Substitutions in a nanobody against a Bacillota helix-turn-helix protein

The target is a helix-turn-helix protein from Bacillota, with this sequence: MSYIALNTKRLIQSKGLKQKRVAEKAGYNPKKFSDMLNGRKLITADDVLPIAEALEVSANDLLKRPNDIVIKSED

The starting nanobody, numbered sequentially along its chain, is: EVQLVESGGGLVQPGRSLTLSCAASGFTVGTNNMGWYRQAPGKQRELVAAIIFGTPYYADSVKGRFTISRDNAKNSIYLQMNSLRPEDTALYYCAKLVARPGINEIRVSADYWGQGTQVTVSS

Predicted structure:
């Protein structure tokens, strides 16, 4: 799965957004957007800015590598 | 009712492999965040591996040696442990996780735990 898709899912949840709403703001059909996030359709470089703008984050936030994301256990 | 039942622990020699299993009931593994914790005697419990939004994550101490996986048909998760070392000796717990993602981190906490399965790595 693309790390852009992973970051998008993470940011949607962290900001309390609805995936369908984000898709519409970014200019996507919600089904296509769901397919992109679940690895059924490609996410390309041309998708980065529309998605980042819909999430109100920087392109760098969307391109963050998995190794740069820290998992913190609160237990 | 949510239940998590771990199995597959045992006594093994250093360098050997074990596979831990966790059978879940009361919820669907494939649509939930899941993880493995371990607790050695006198130590704090630590997260070893997790599947969060479908992506595996590992503690630095086990990267390259351990692999978390799931089987949605059996509603189960697994921990493949290779190249076992004495410091991997611990009680291993399966957990259903709540994830709270942030910009640079994902905070997790266990919603439910299993009873644990003991892994002992010794000559």
């Amino acid at each position: 799965m693309s790390y852009i898709a992973l970051n998008t899912k993470r940011l949607i949840q962290s900001k309390g957004l609805k995936q369908k709403r984000v898709a519409e703001k970014a200019g996507y059909n919600p089904k296509k957007f769901s397919d992109m996030l679940n690895g059924r359709k490609l996410i390309t470089a041309d998708d980065v800015l529309p998605i980042a703008e819909a999430l109100e984050v920087s392109a760098n936030d969307l391109l963050k590598r998995p190794n740069d994301i820290v998992i913190k256990s609160e237990d | 009712e949510v239940q998590l039942v771990e199995s597959g622990g045992g006594l093994v020699q250093p360098g050997r492999s074990l596979t831990l299993s966790c059978a879940a009931s009361g919820f669907t593994v494939g649509t939930n965040n899941m993880g493995w914790y371990r607790q050695a005697p006198g130590k704090q419990r630590e997260l070893v591996a997790a599947i969060i939004f479908g992506t595996p994550y590992y503690a630095d101490s086990v990267k390259g040696r351990f692999t978390i996986s799931r089987d949605n048909a059996k509603n189960s998760i697994y921990l493949q442990m290779n190249s076992l070392r004495p410091e991997d000796t611990a009680l291993y717990y399966c957990a259903k996780l709540v994830a709270r993602p942030g910009i640079n981190e994902i905070r997790v906490s266990a919603d439910y735990w299993g009873q644990g399965t003991q892994v002992t790595v010794s000559s």

Nothing here is measured in a laboratory: the structures are predictions, and each effect is computed from the modelled interface.

The first candidate carries V108I in the binder's CDR3 loop, and the predicted stability of the complex is about unchanged. The starting design has no reliable placement on the target, so there are no old contacts to compare. Ile108 lies against target Ile71 and Ser73 and forms backbone hydrogen bonds with Lys72 and Glu74, but the starting design remains the incumbent, the best so far.

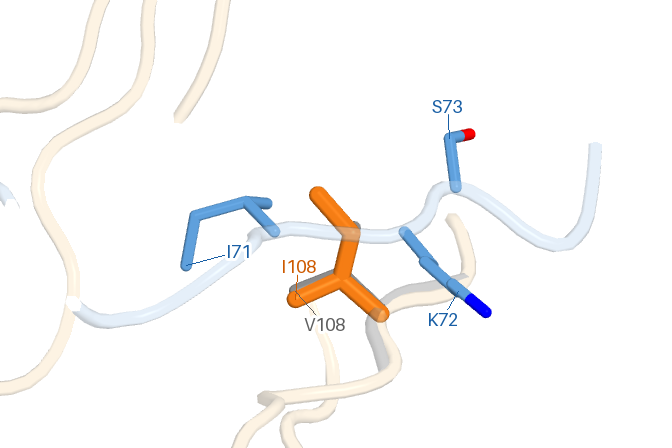
V108I beside target Ile71, Lys72 and Ser73, with the old binder overlaid on the new pose, the old side chain gray, the new one orange and target residues blue. These views use one predicted model apiece and draw its polar contacts as dashes; the text goes by what most predictions agree on, which may be fewer bonds.

Next to the incumbent, the I103L candidate is predicted to bind about equally well. This CDR3 substitution moves a branch in the side chain while keeping its size and hydrophobicity. Leu103 hydrogen-bonds to target Arg10 through its backbone, which requires nothing particular to leucine. Ile103 stays.

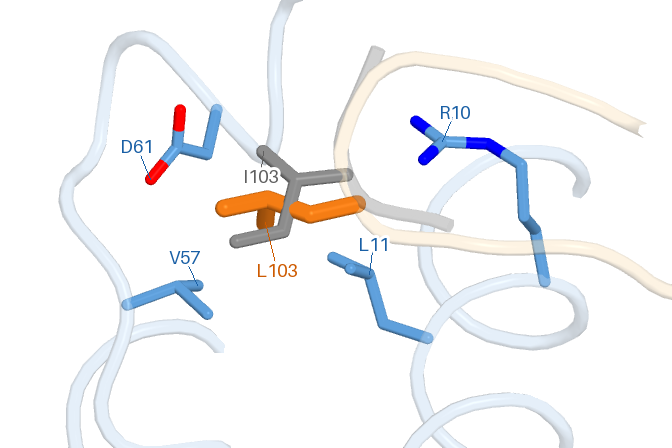
I103L with target Arg10, Leu11, Val57 and Asp61.

For predicted binding, V98E in CDR3 is inconsequential. A small hydrophobic side chain becomes a negatively charged one, but the binder finds no dependable position with either, so contacts offer no explanation. Val98 stays.

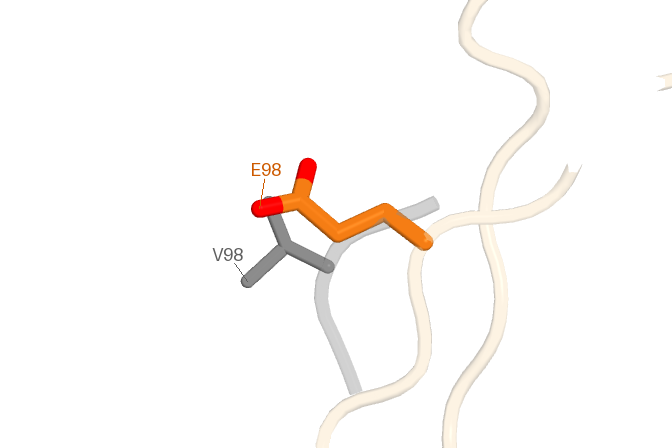
V98E, with no target residue near enough to draw.

The binder is changed by S109R, also in CDR3, with essentially no net effect on modelled binding. Arginine offers reach and a positive charge that serine lacks, yet the binder's placement remains uncertain. The starting design is still the incumbent.

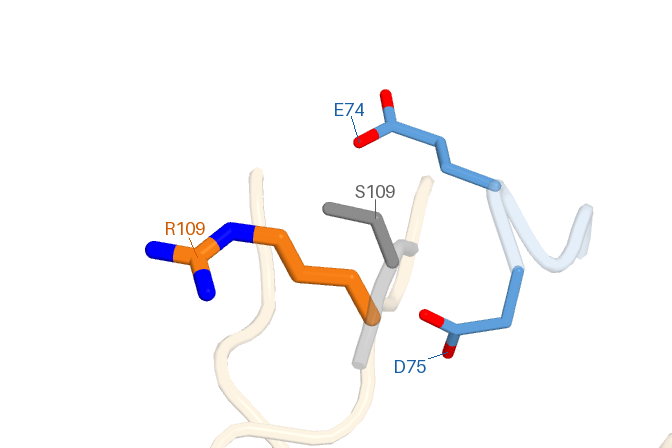
S109R with target Glu74 and Asp75.

Combining Y57F in CDR2 with A110T in CDR3 is predicted to stabilize the complex. The binder now has a defined position. Phe57 rests against target Leu6, Pro66 and Ile71, a nonpolar patch that plausibly suits a ring without a hydroxyl. Thr110 touches target Asp75 and hydrogen-bonds to it through both backbone and side chain, the latter impossible for alanine. Either substitution could be responsible, and both enter the new incumbent.

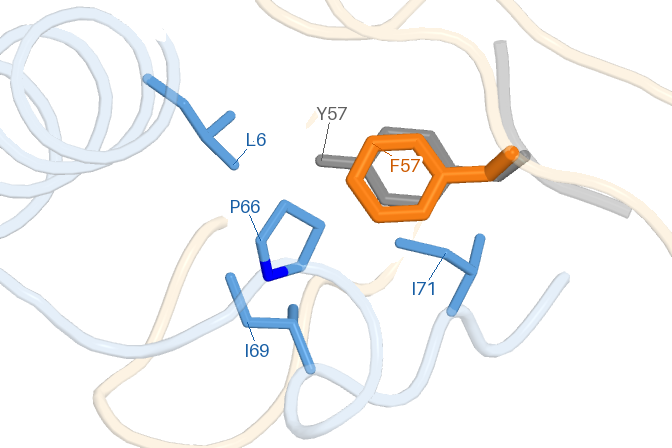
Y57F with target Leu6, Pro66, Ile69 and Ile71.

Compared with this incumbent, the N104F candidate is expected to bind worse. In CDR3, Asn104 hydrogen-bonds to target Lys64 and pairs its backbone with that of Val70. Phe104 only grazes those residues and Ile69, while binder Arg107 comes close to the likewise positive target Lys72. The ring cannot replace the amide's hydrogen bond, which probably contributes to the loss. Asn104 stays.

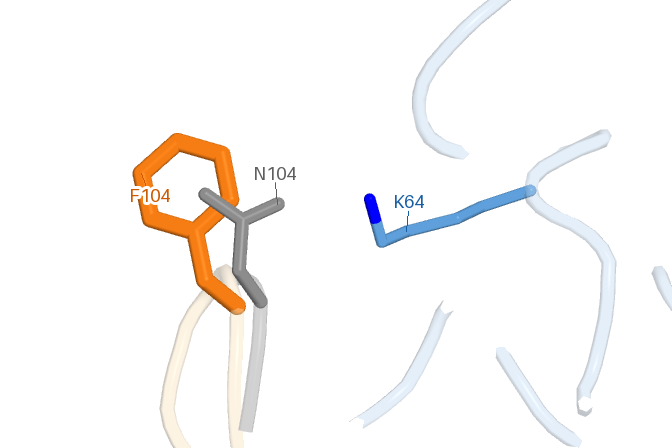
N104F beside target Lys64.

The CDR2 substitution I52L is beneficial for predicted binding. Both isomers sit against target Ile71, and the binder actually loses some packing elsewhere, between its Tyr37 and target Ser73 and between its Phe53 and target Leu6. The contacts do not explain the gain, although leucine's branching may fit the space more comfortably. Leu52 joins Phe57 and Thr110 in the incumbent.

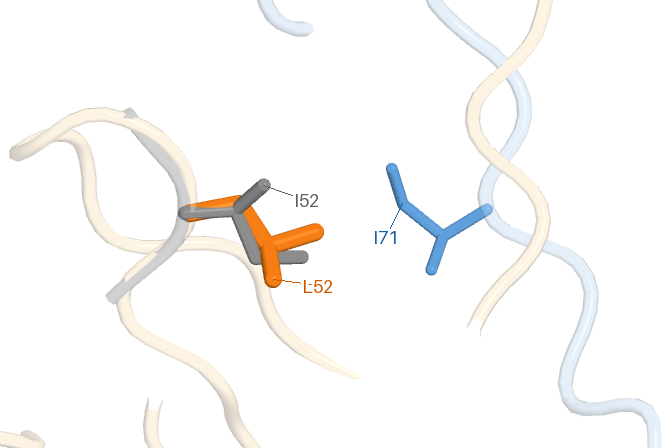
I52L beside target Ile71.

The next candidate pairs R100Y with N104F in CDR3, and modelled binding is impaired. Arg100 forms a salt bridge with target Glu74, whereas Tyr100 finds no lasting partner. Phe104 keeps the backbone bond to target Val70 this time but again lacks the bond to Lys64. Since N104F is unfavorable alone, the loss cannot be pinned on the missing salt bridge. Neither substitution is kept.

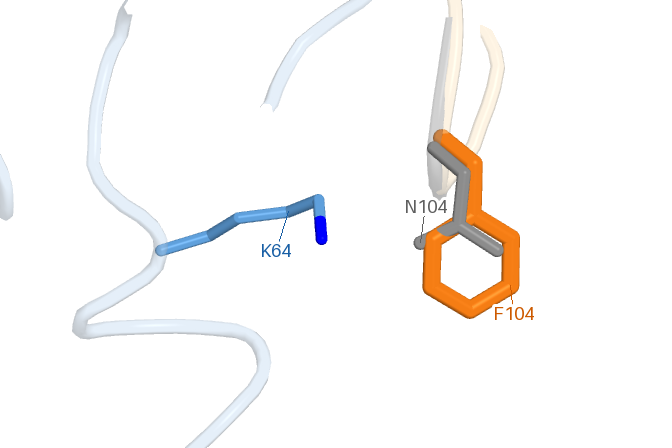
The N104F substitution of this pair, beside target Lys64.

Together, F53W in CDR2 and S109M in CDR3 strongly destabilize the predicted complex. Phe53 lies along a target helix, against Lys9, Arg10 and Gln13, with its backbone hydrogen-bonded to Lys9. Trp53 reaches target Leu6 but gives up Gln13 and that bond, and binder Phe57 loses its own contact with Leu6. Position 109 only brushes the target's end with either side chain. Crowding by the larger ring is a reasonable but unisolated explanation, and the pair is dropped.

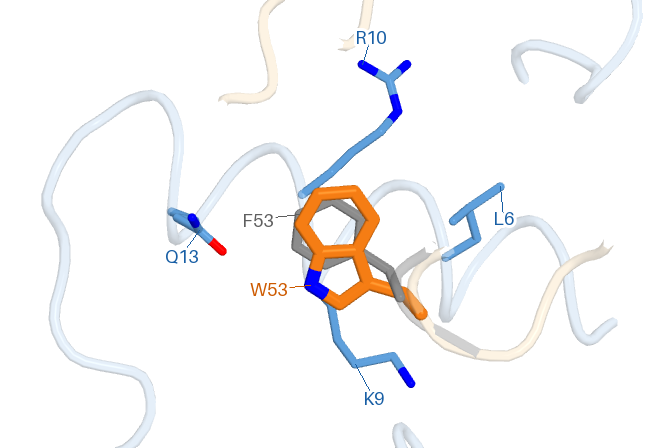
F53W with target Leu6, Lys9, Arg10 and Gln13.

Against the incumbent, a candidate with E105T and I106L in CDR3 is predicted to bind far worse. Glu105 rests on target Val70 and Lys72 and forms a salt bridge with the lysine; the short, neutral Thr105 makes only glancing contacts. Leu106 preserves isoleucine's packing with target Ile69 and Ile71 and its backbone bonds to Val70 and Lys72, and adds contact with Arg10. The lost charge pair is the more visible suspect, though leucine's shape may also matter. Both are discarded.

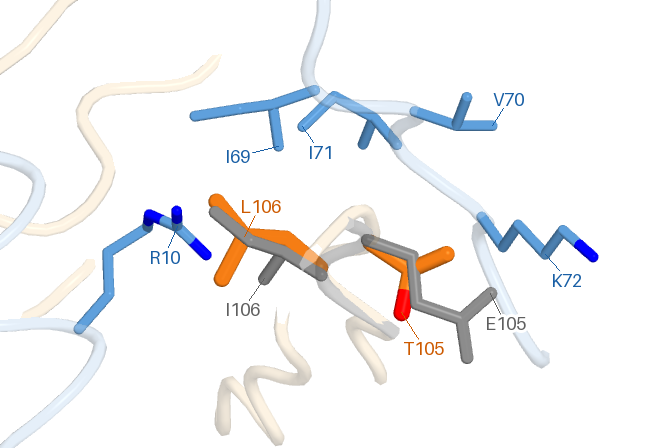
I106L and E105T with target Arg10, Ile69, Val70, Ile71 and Lys72.

For computed binding, L52I with G54A in CDR2 is very harmful. Position 52 still touches target Ile71, position 54 still skims Lys9, and binder Phe53 regains target Leu6, so the contacts give little reason for so large a drop. L52I undoes an earlier gain, and alanine may restrict a backbone turn that glycine allows. Leu52 and Gly54 stay.

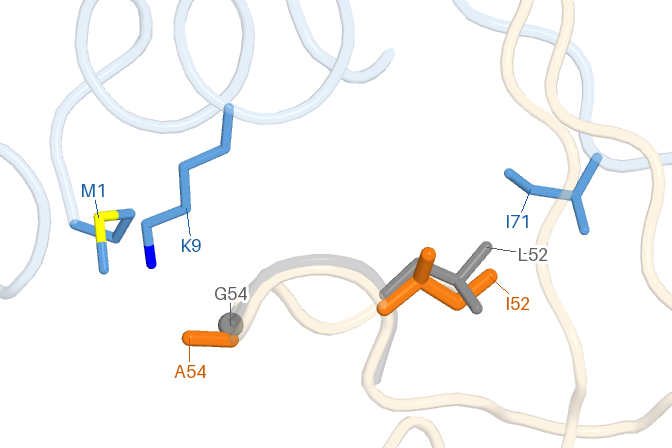
L52I and G54A with target Met1, Lys9 and Ile71.

The binder receives I106F alone, and a large predicted impairment follows. Phe106 keeps the backbone bonds to target Val70 and Lys72 and the contact with Ile69, but trades Ile71 for Leu6 and Arg10. Binder Phe57 gains target Ile69, yet the hold on the helix loosens: binder Phe53 loses its bond to Lys9 and its packing with Arg10, and binder Ala99 loses its backbone bond to Gln13. The bulkier ring appears to displace its neighbors, and Ile106 stays.

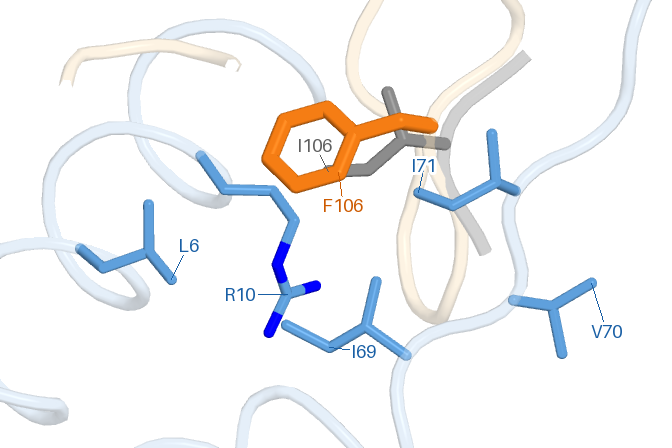
I106F with target Leu6, Arg10, Ile69, Val70 and Ile71.

F57Y combined with T110S greatly destabilizes the modelled complex. Tyr57 keeps target Pro66 and Ile71 but exchanges Leu6 for Ile69. Ser110 retains the hydrogen bonds to target Asp75 and, lacking threonine's methyl group, loses the packing. Binder Phe53 also lets go of target Lys9, and binder Thr55 of Leu6. A hydroxyl may disturb the nonpolar patch, but positions 57 and 110 again change together, so their shares are unknown. The incumbent stands.

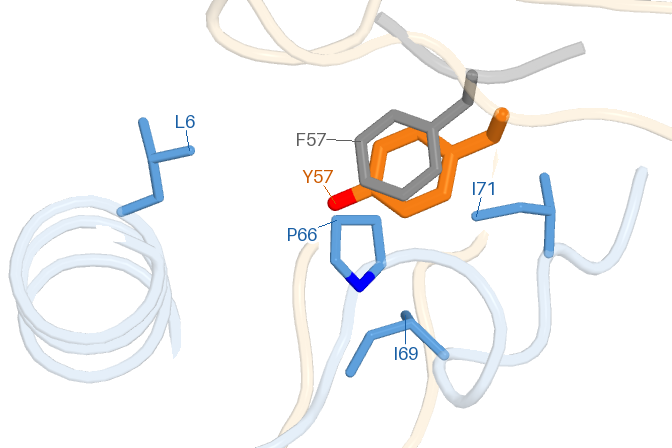
F57Y with target Leu6, Pro66, Ile69 and Ile71.

Relative to the incumbent, the candidate with G54Y and N104M is expected to bind far worse. It can no longer be placed reliably on the target, so its contacts cannot be read. Methionine lacks the amide with which Asn104 bonds to target Lys64, and tyrosine adds bulk where Gly54 passes close to target Lys9. Either could contribute, and neither is kept.

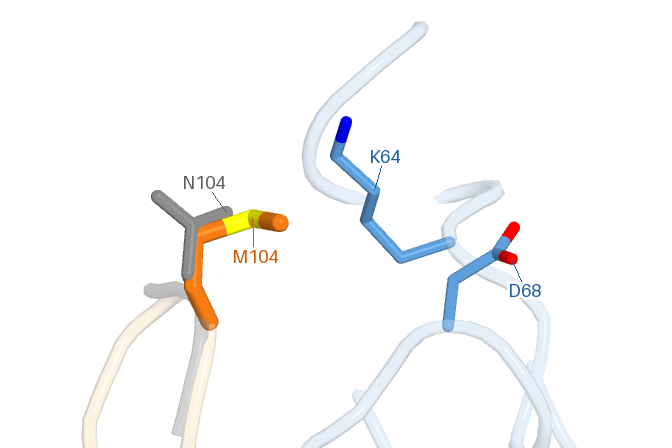
N104M with target Lys64 and Asp68.

T55V in CDR2 is harmful to predicted binding. Thr55 sits against target Leu6 and Pro66. Valine, which swaps the hydroxyl for a methyl, keeps both and adds Met1, while binder Phe53 picks up target Leu6. These contacts do not account for the loss, a reminder that touching more residues need not improve a design. The substitution is dropped.

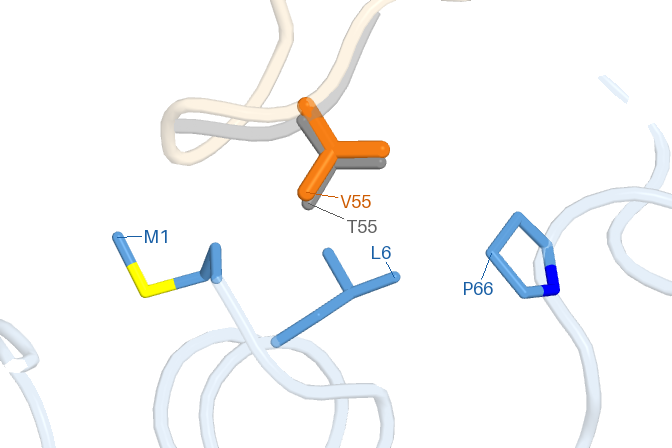
T55V with target Met1, Leu6 and Pro66.

The same position is changed by T55Y, and predicted binding is enhanced. Tyr55 contacts target Met1, Leu6 and Pro66, and binder Phe53 gains Leu6, all as with valine. The difference may lie in how a broad ring covers that surface, or in CDR3, where Ile103 now packs against target Asp61 and Asn104 against Lys64. Tyr55 is carried into the incumbent.

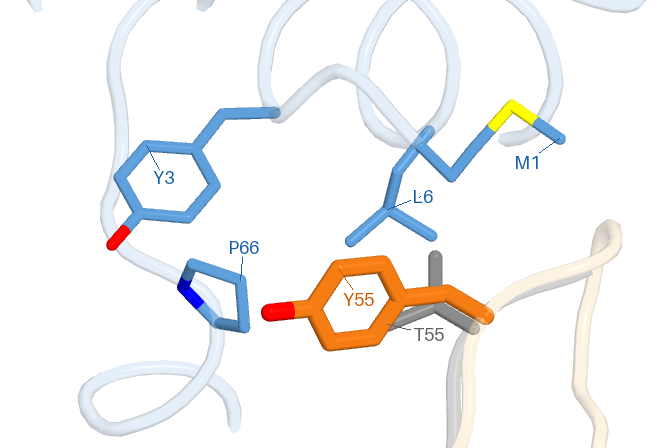
T55Y with target Met1, Tyr3, Leu6 and Pro66.

R100H in CDR3 leaves the computed stability of the complex about the same. His100 has no consistent contact to replace arginine's salt bridge with target Glu74, and binder Ile103 slips off target Asp61. That bridge therefore seems dispensable, perhaps because binder Arg107 also pairs with Glu74 in the incumbent. With no clear gain, Arg100 stays.

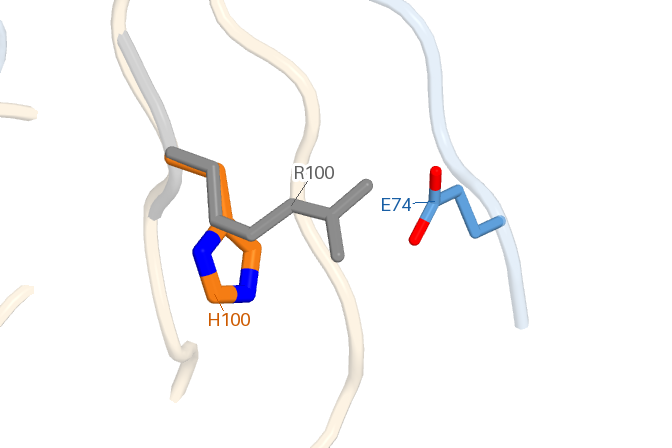
R100H beside target Glu74.

Beside the incumbent, a candidate carrying N104S and I106W is predicted to bind far worse. Ser104 loses the hydrogen bonds to target Lys64 and Val70. Trp106 holds its backbone pairing and its contact with target Arg10, but leaves Ile69 and Ile71 for Leu6. Binder Leu52 loses target Ile71 and binder Phe53 loses Lys9, and new contacts from binder Leu47 and Tyr55 do not appear to compensate. The pattern resembles I106F and suggests crowding, though Ser104 may share the blame. Both are discarded.

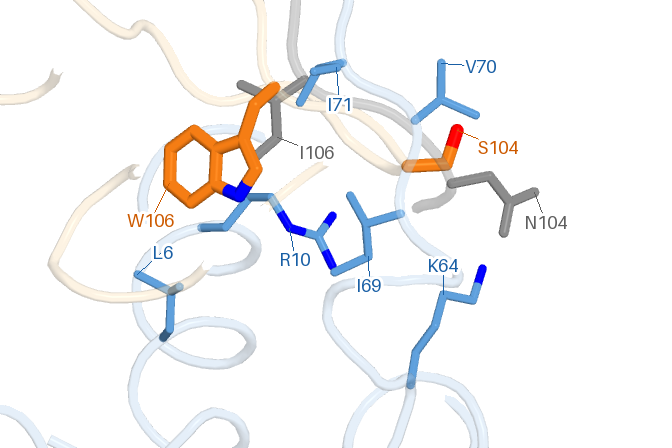
I106W and N104S with target Leu6, Arg10, Lys64, Ile69, Val70 and Ile71.

For modelled binding, F53H in CDR2 is detrimental. His53 keeps the backbone bond to target Lys9 and the packing with Lys9 and Arg10. It gains a hydrogen bond to Gln13 but no longer packs against that residue or Leu6. Nonpolar coverage of this helix seems worth more than the added polar bond, and Phe53 stays.

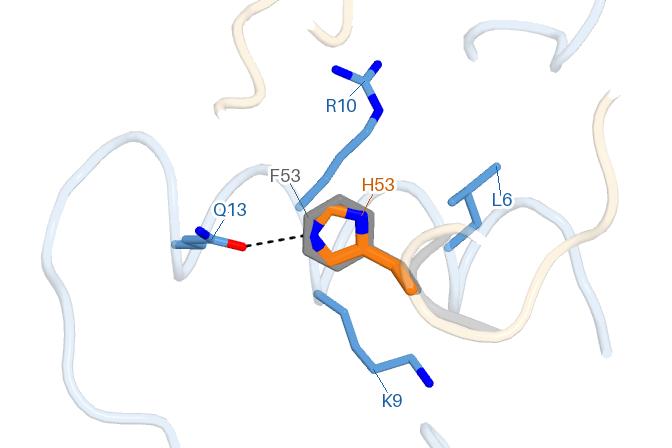
F53H with target Leu6, Lys9, Arg10 and Gln13.

The best design overall carries I52L, T55Y, Y57F and A110T, and is predicted to bind far better than the start, with a confidently modelled interface. Its sequence is: EVQLVESGGGLVQPGRSLTLSCAASGFTVGTNNMGWYRQAPGKQRELVAAILFGYPFYADSVKGRFTISRDNAKNSIYLQMNSLRPEDTALYYCAKLVARPGINEIRVSTDYWGQGTQVTVSS

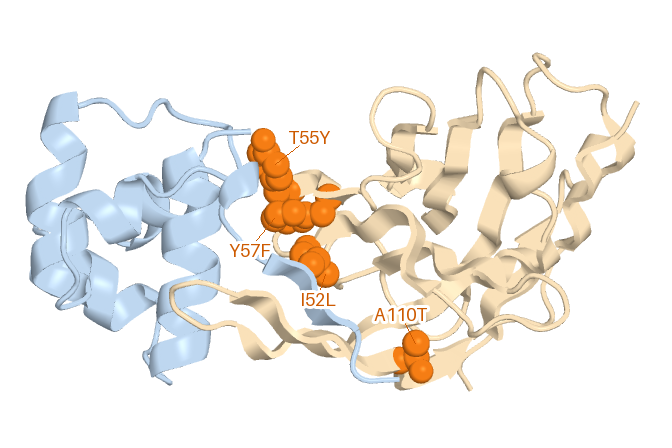
The whole final complex, with the target pale blue, the binder pale orange and the side chains that differ from the start as orange spheres.

The predictions favor a binder whose CDR2 covers the target's nonpolar surface. That means Leu52 against target Ile71, Tyr55 over Met1, Leu6 and Pro66, and Phe57 on Leu6, Pro66 and Ile71. Binder Phe53 suits the helix face from Leu6 to Gln13, and glycine is the safer choice at 54, although its replacements appear only in paired substitutions.

In CDR3, they favor backbone pairing of binder Asn104, Ile106 and Val108 with target Val70, Lys72 and Glu74. The preferred side chains are an amide at 104 for target Lys64, a negative charge at 105 for Lys72, a compact aliphatic group at 106 for Ile69 and Ile71, and threonine at 110 for Asp75. Support for binder positions 57, 105 and 110 comes only from paired changes, while position 100 tolerates histidine.

The predictions disfavor aromatic rings at binder positions 104 and 106, histidine and possibly tryptophan at 53, and valine at 55. They also caution against gaining a contact at the expense of a neighbor's hold on the target helix.